# Editing a minibinder against a ToxN/AbiQ family toxin

The target is a ToxN/AbiQ family toxin from a Fusobacterium type III toxin-antitoxin system.

Target sequence: MERLRFYEVDLDYMEYIQKVEKKIMDSINSKSNRKFIGIVLKIDNLDYIIPLTSPKEKHKKMKNNIDFLKIDNGLLGAINFNNMFPVPKELHFEKDINLEMDIKYKNLLINQISWCNVSSNKEKIYRTAERLYKEITSKREKSHFWSRCCDFILLEKIAKEYKKTN

Starting binder: GDEERERKRARLAAQLRPLVAEIRANGGEISEDQRQRGKAIFAQMTQDDWSAIARQFEGEPAAILIALYIKANE

Folding the sequences together gives this model.
Amino acid sequence: MERLRFYEVDLDYMEYIQKVEKKIMDSINSKSNRKFIGIVLKIDNLDYIIPLTSPKEKHKKMKNNIDFLKIDNGLLGAINFNNMFPVPKELHFEKDINLEMDIKYKNLLINQISWCNVSSNKEKIYRTAERLYKEITSKREKSHFWSRCCDFILLEKIAKEYKKTN
Amino acid sequence: GDEERERKRARLAAQLRPLVAEIRANGGEISEDQRQRGKAIFAQMTQDDWSAIARQFEGEPAAILIALYIKANE
Repeated sequence: MERLRFYEVDLDYMEYIQKVEKKIMDSINSKSNRKFIGIVLKIDNLDYIIPLTSPKEKHKKMKNNIDFLKIDNGLLGAINFNNMFPVPKELHFEKDINLEMDIKYKNLLINQISWCNVSSNKEKIYRTAERLYKEITSKREKSHFWSRCCDFILLEKIAKEYKKTN
Repeated sequence: GDEERERKRARLAAQLRPLVAEIRANGGEISEDQRQRGKAIFAQMTQDDWSAIARQFEGEPAAILIALYIKANE
């Protein structure tokens, strides 16, 4: 399992997939510097990345599940696997944490990525992404997670049809 | 139930197929008339209906359907 890293995603691509899959809306509300962790799955020529949330009070009270994993028991936020989505390789870019000017935010990012790359946590992140992908793609509407989870097969179909023109 | 959803999806997909074929025959260009016809069909869909119907299309027809969906919802 490779080291997990932070990524940014092309804004035009993000706008495109939001037009077809509404559950990605929260991911697009951020500026071009939206942070994602990846790569957690590789399906054909598409790389799955996951939006990373900042710590919130609700994270401390939430239980881990197939679509949700707390970072350091919620103290460092959470990983929302239900919002993971496929990105063509040319449309994601590794984020250099060293360029962050806000020291508190930079320290949060360092702590988050360090926690994610502890061997047991990294294994769980990869396994959770794979389990959710299999759950949604095999059960679809029959899954308890369907209503809050991205439609991965639909997203893969629309990602393959994306043409960056303007 | 499940049967009702399947019949609805089949009916709407059947309405989309000739529309997609028209657009394909004209080199992929979507006219205002075609956009409005697409809009009327898409308005009958839930997101789950859209996902199920979109998966029935492959290749160039799928690309045209996605373009029509986006243009109809602008």

None of these binders has been made or assayed, so every structure and binding effect is a prediction.

## Step 1: D48M and W50F

In the binder's third helix, Asp48 hydrogen-bonds to target Trp146 and sits near the like-charged Glu141, while Trp50 rests against target Val20. Replacing both is expected to reduce affinity, so the starting design remains the parent, the best design so far. No reliable pose emerges. Losing the Trp146 hydrogen bond or shrinking the aromatic ring could be responsible.

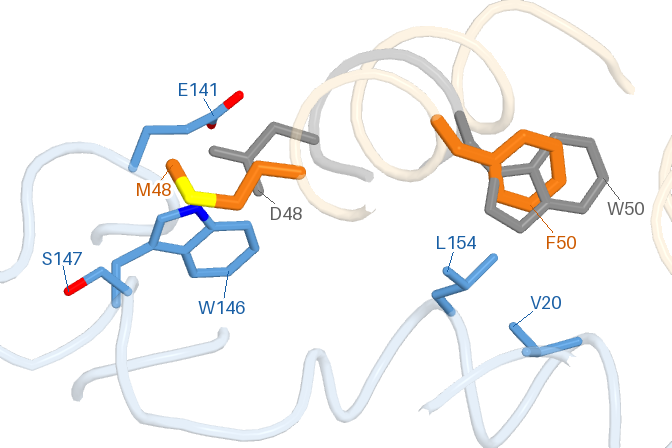
D48M and W50F near target Val20, Glu141 and Trp146, with old side chains gray, new ones orange and target residues blue. Only one of the repeated predictions is pictured each time, with dashes for its possible hydrogen bonds; the text counts only contacts that most of the models share.

## Step 2: R55V

Binder Arg55, also in helix 3, forms a salt bridge with target Asp151 and lies against Ile153 and Arg140. Valine here is predicted to boost binding, and this becomes the parent. Val55 contacts target Ile153 and Lys157. Removing a positive charge beside Arg140 while keeping nonpolar contact probably outweighs the lost salt bridge.

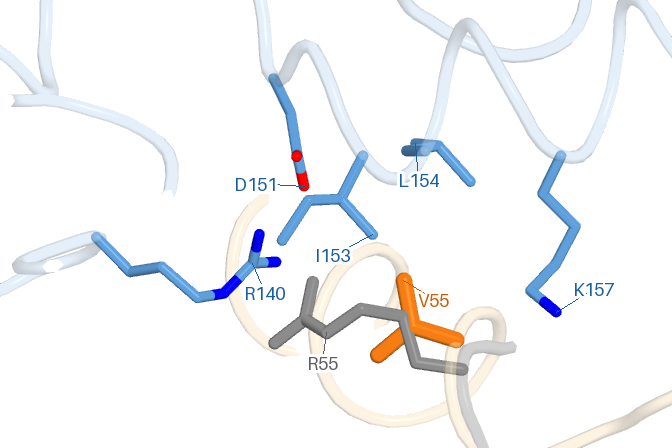
R55V with target Arg140, Asp151, Ile153 and Lys157.

## Step 3: W50F, V55R and A63T

Binder Trp50 now also hydrogen-bonds to the target's Val20 backbone, Val55 meets Ile153 and Lys157, and Ala63, in helix 4, touches Glu161. The three edits are expected to reduce affinity sharply and are discarded. The pose is uncertain. Restoring arginine undoes the last gain, and phenylalanine cannot donate tryptophan's hydrogen bond, but their shares are unknown.

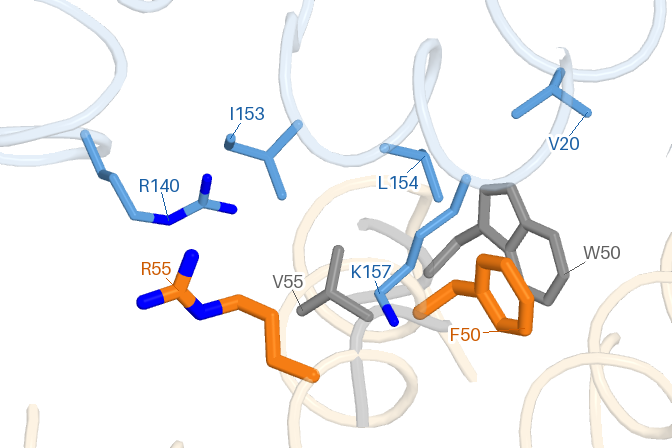
V55R and W50F with target Val20, Arg140 and Ile153.

## Step 4: Q47D and V55A

In helix 3, binder Gln47 hydrogen-bonds to target Glu21 and leans on Lys23, while Val55 covers Ile153. This pair is predicted to diminish binding greatly, and the parent stays. The model finds no dependable placement. Aspartate may repel Glu21, and alanine offers Ile153 less surface.

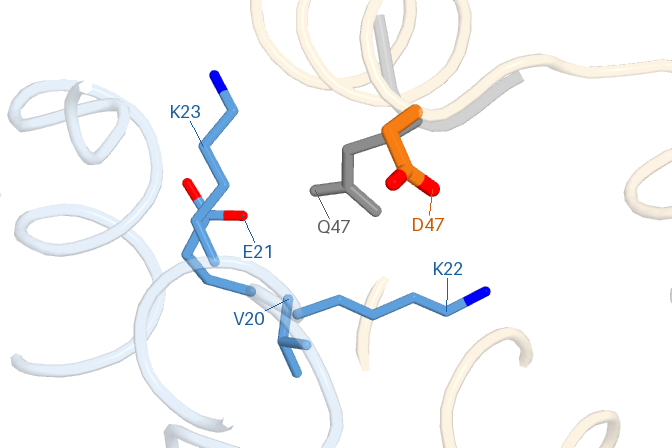
Q47D with target Glu21 and Lys23.

## Step 5: V55D and F57W

Binder Val55 lies against target Ile153 and Lys157, and Phe57, in the following loop, hydrogen-bonds to Lys157 through its backbone. Editing both is expected to reduce affinity severely, so neither edit is kept. With no credible pose, one can only suspect the charge placed against Ile153 or the bulkier ring.

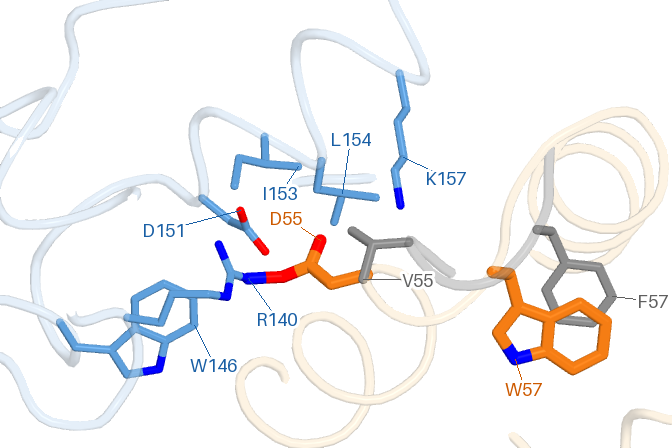
V55D and F57W with target Ile153, Leu154 and Lys157.

## Step 6: A63G and Y69M

In the binder's fourth helix, Ala63 contacts target Glu161 and Tyr69 contacts Val20. The variant is predicted to diminish binding and is set aside. Both new residues only graze the target, although binder Ser51 gains contacts with Arg140 and Trp146. Glycine's flexibility may destabilize the helix, but the pair does not isolate it.

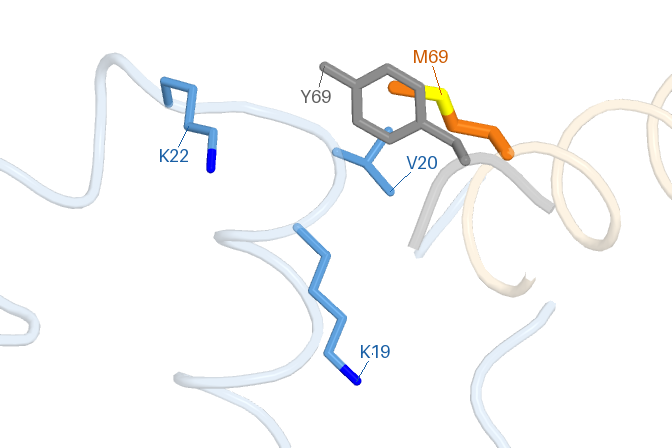
Y69M with target Lys19 and Val20.

## Step 7: D48N, S51N and I70M

Binder Asp48 hydrogen-bonds to target Trp146, Ser51 in the same helix hydrogen-bonds to Asp151, and Ile70 in helix 4 nestles against Tyr16, Lys19 and Val20. Together the edits are expected to reduce affinity, leaving the parent in place. Yet Asn48 adds a hydrogen bond to Glu141, Asn51 adds contacts with Arg140 and Trp146, and Met70 keeps isoleucine's partners. These contacts do not explain the loss.

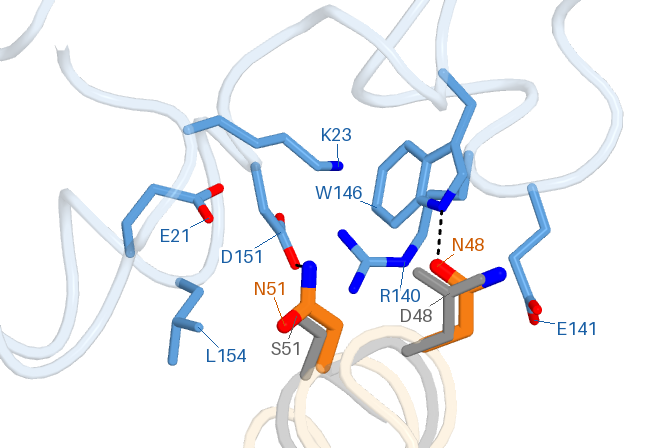
S51N and D48N with target Glu141, Trp146 and Asp151.

## Step 8: D48P and A63V

Binder Asp48 supplies the hydrogen bond to target Trp146, and Ala63 sits against Glu161. These edits are predicted to diminish binding substantially and are dropped. No convincing pose remains. Proline cannot replace that side-chain bond, and both new residues may suit a helix less well.

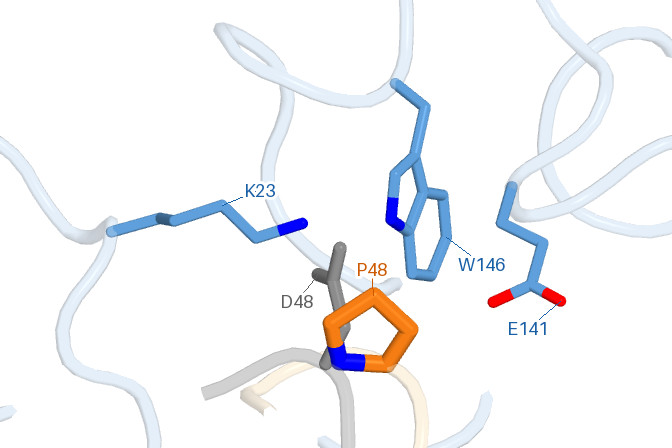
D48P with target Glu141 and Trp146.

## Step 9: R9V

Arg9 reaches from the binder's first helix to form a salt bridge with target Glu141. Valine is expected to reduce affinity, so arginine stays. Val9 makes no lasting contact. Binder Arg5 takes over the salt bridge, apparently without fully compensating.

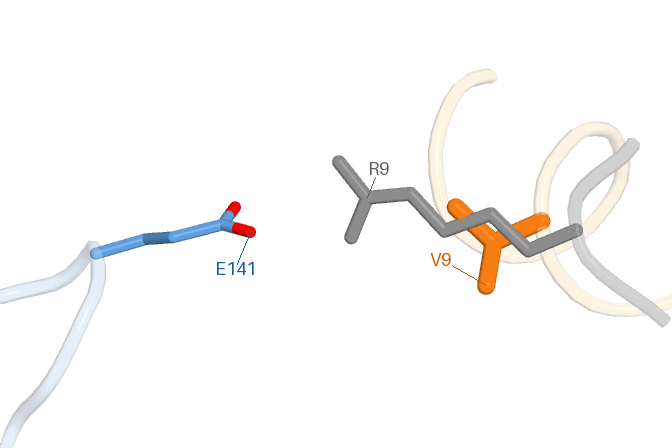
R9V with target Glu141.

## Step 10: E58D and A62I

Glu58, in the binder's loop, forms a salt bridge with target Lys157, while Ala62 in helix 4 just brushes Glu161. The pair is predicted to boost binding, giving a new parent. Asp58 keeps the salt bridge and Ile62 lies against Glu161. Binder Ser51 also gains contacts with target Arg140 and Trp146, and Val55 with Arg140. A closer fit is plausible, though neither edit can be credited alone.

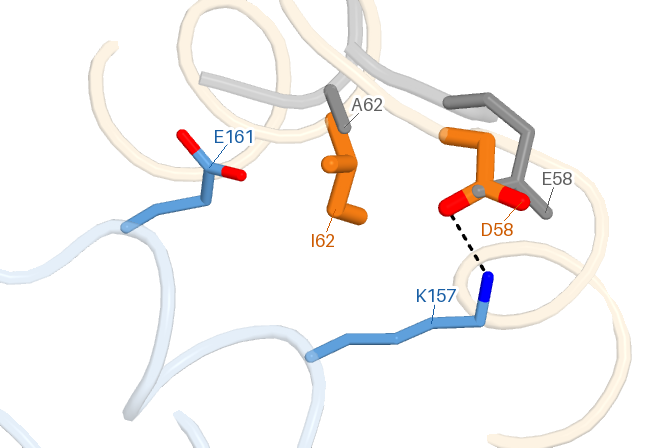
A62I and E58D with target Lys157 and Glu161.

## Step 11: D58S

Binder Asp58 pairs its charge with target Lys157. With serine, predicted affinity is essentially unchanged, and the parent keeps aspartate. Ser58 hydrogen-bonds to the same lysine, suggesting that a neutral polar partner suffices.

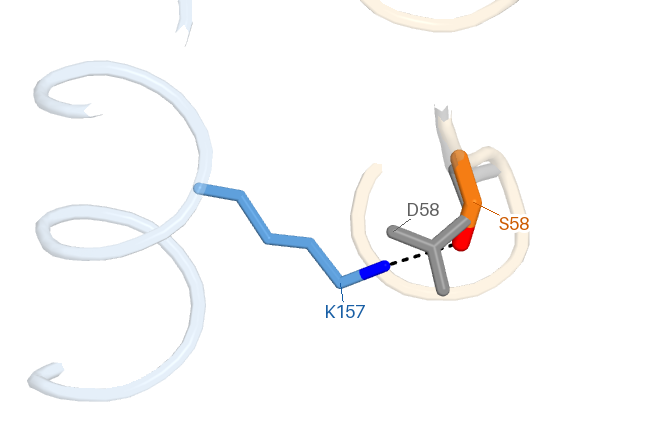
D58S with target Lys157.

## Step 12: A52L and G59F

Binder Ala52 in helix 3 skims target Arg140, and Gly59 in the loop skims Glu161. Enlarging both is expected to reduce affinity markedly, and the variant is discarded. Its placement is unreliable. The side chains may lack room, or the loop may need glycine's backbone freedom.

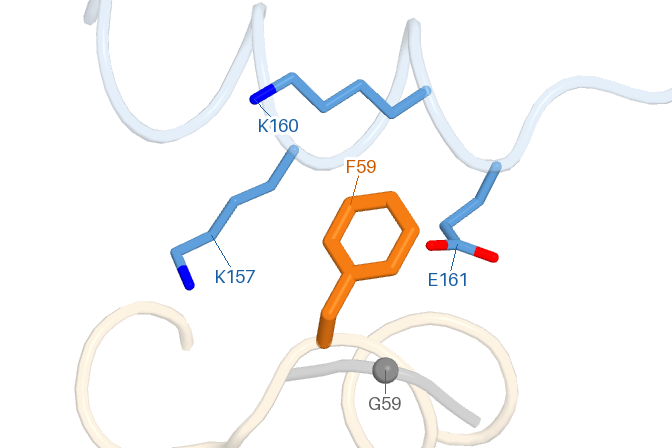
G59F, overlaid on the parent's pose, with target Lys157, Lys160 and Glu161.

## Step 13: Y69L and I70A

In helix 4, binder Tyr69 contacts target Val20, and Ile70 contacts Tyr16, Lys19 and Val20. Trimming both is predicted to diminish binding, so the parent stands. The new residues only brush Lys19. Binder Gln47 and Trp50 lose their hydrogen bonds to the target, and Ile66 loses Tyr16. The smaller side chains probably leave this largely nonpolar patch poorly covered.

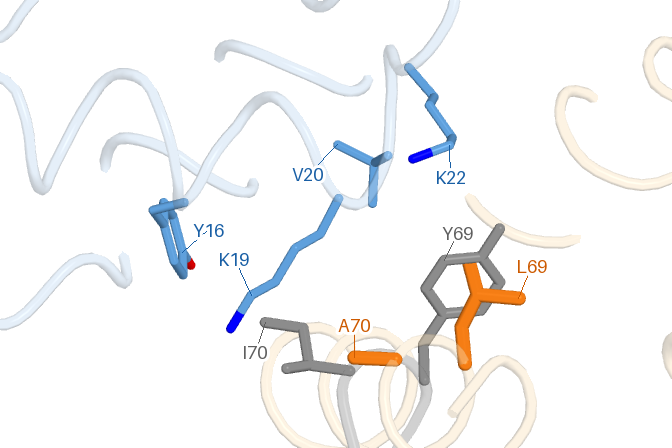
I70A and Y69L with target Tyr16, Lys19 and Val20.

## Step 14: Q47R

Binder Gln47 hydrogen-bonds to target Glu21. Arginine is expected to leave affinity about the same and is not adopted. Arg47 forms a salt bridge with Glu21 and a hydrogen bond to the target's Cys149 backbone, while binder Trp50 trades its Val20 hydrogen bond for contact with Leu154. The gains and loss may cancel.

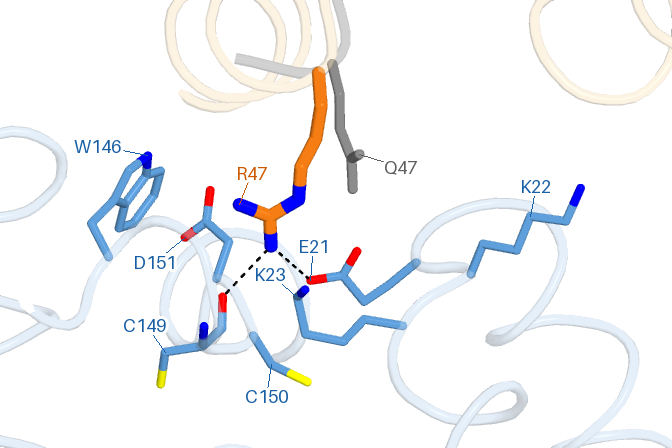
Q47R with target Glu21 and Cys149.

## Step 15: P61Y, A63T and Y69M

Along binder helix 4, Pro61 has no persistent target contact, Ala63 touches Glu161 and Tyr69 touches Val20. This combination is expected to enhance affinity and becomes the parent. Tyr61 makes no lasting contact either, while Thr63 and Met69 only graze the target. Binder Ile62 gains target Leu154, but Gln47 loses its bond to Glu21 and Trp50 loses Val20.

The contacts do not readily explain the gain, although the helix may settle differently. A63T and Y69M each appeared in a losing variant, which shows why a combination's result cannot be assigned to each member.

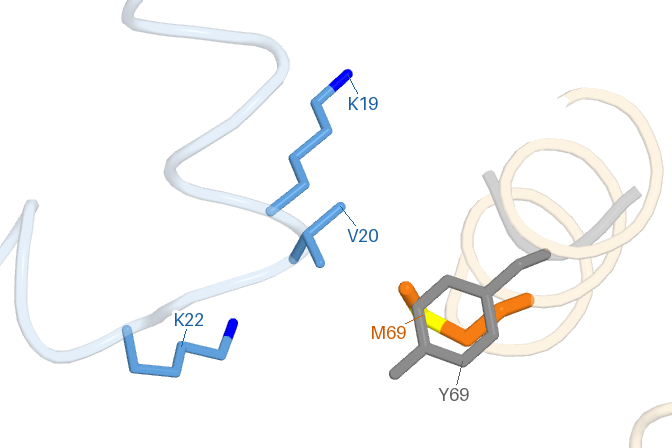
Y69M with target Lys19, Val20 and Lys22.

## Step 16: S51R, A54R and G59R

Binder Ser51 contacts target Arg140 and Trp146, Ala54 in the same helix rests on Leu154, and Gly59 skims Glu161. The three arginines are predicted to diminish binding drastically and are dropped. No trustworthy pose results. Crowding may contribute, as may repulsion from target Arg140 and Lys157.

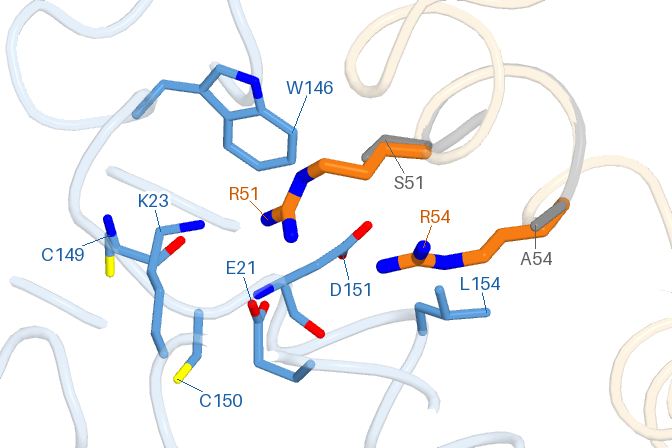
S51R and A54R, overlaid on the parent's pose, with target Trp146, Asp151 and Leu154.

## Step 17: I66L

Binder Ile66, in helix 4, fits against target Tyr16, Val20 and Ile158. Leucine is expected to reduce affinity, so isoleucine remains. Leu66 keeps Val20 and Ile158, but both it and binder Ile70 lose Tyr16. Since the two isomers have similar volumes, branching shape probably matters.

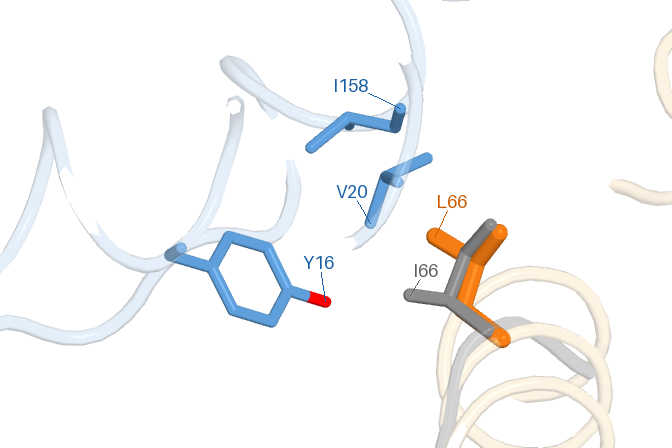
I66L with target Tyr16, Val20 and Ile158.

## Step 18: A54L

The methyl group of binder Ala54 sits against target Leu154. Leucine alone is predicted to diminish binding greatly, and the parent is retained. The model can no longer place the binder with confidence. The helix probably approaches too closely for a large side chain, which would also fit the arginine result in step 16.

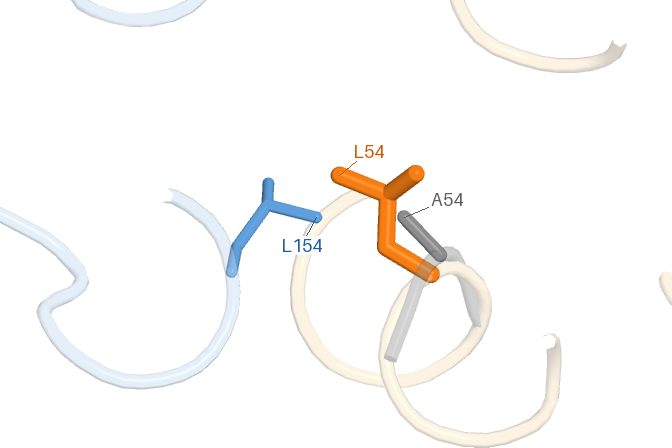
A54L, overlaid on the parent's pose, with target Leu154.

## The final design

The best design comes from step 15 and carries R55V, E58D, P61Y, A62I, A63T and Y69M. It has a confidently modelled interface and is predicted to bind far better than the start.

Final binder: GDEERERKRARLAAQLRPLVAEIRANGGEISEDQRQRGKAIFAQMTQDDWSAIAVQFDGEYITILIALMIKANE

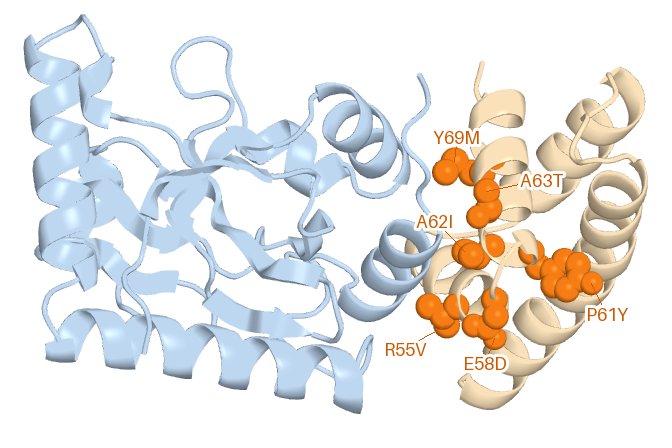
The final complex, with the target pale blue, the binder pale orange and side chains that differ from the start as orange spheres.

## What this target wants

The predictions favor a closely fitted nonpolar core. Binder position 54 should stay small against target Leu154, with valine at 55 beside Ile153 and Arg140. Isoleucine at 66 covers target Tyr16, Val20 and Ile158. Isoleucines at 62 and 70 extend the core to Leu154 and Lys19, respectively, though neither position was edited alone.

Around this core, they favor binder Arg9 for target Glu141 and a polar residue at 58 for Lys157, which also bonds to the binder's backbone at 55 and 57. Binder Asp48 and Ser51 hold the target's Arg140 and Trp146 region in the final model.

The clearest things to avoid are bulk at binder position 54, arginine at 55, leucine at 66 and loss of Arg9. Larger residues at 52 or 59 and nonpolar ones at 48 are also suspect, but were tried only in combinations.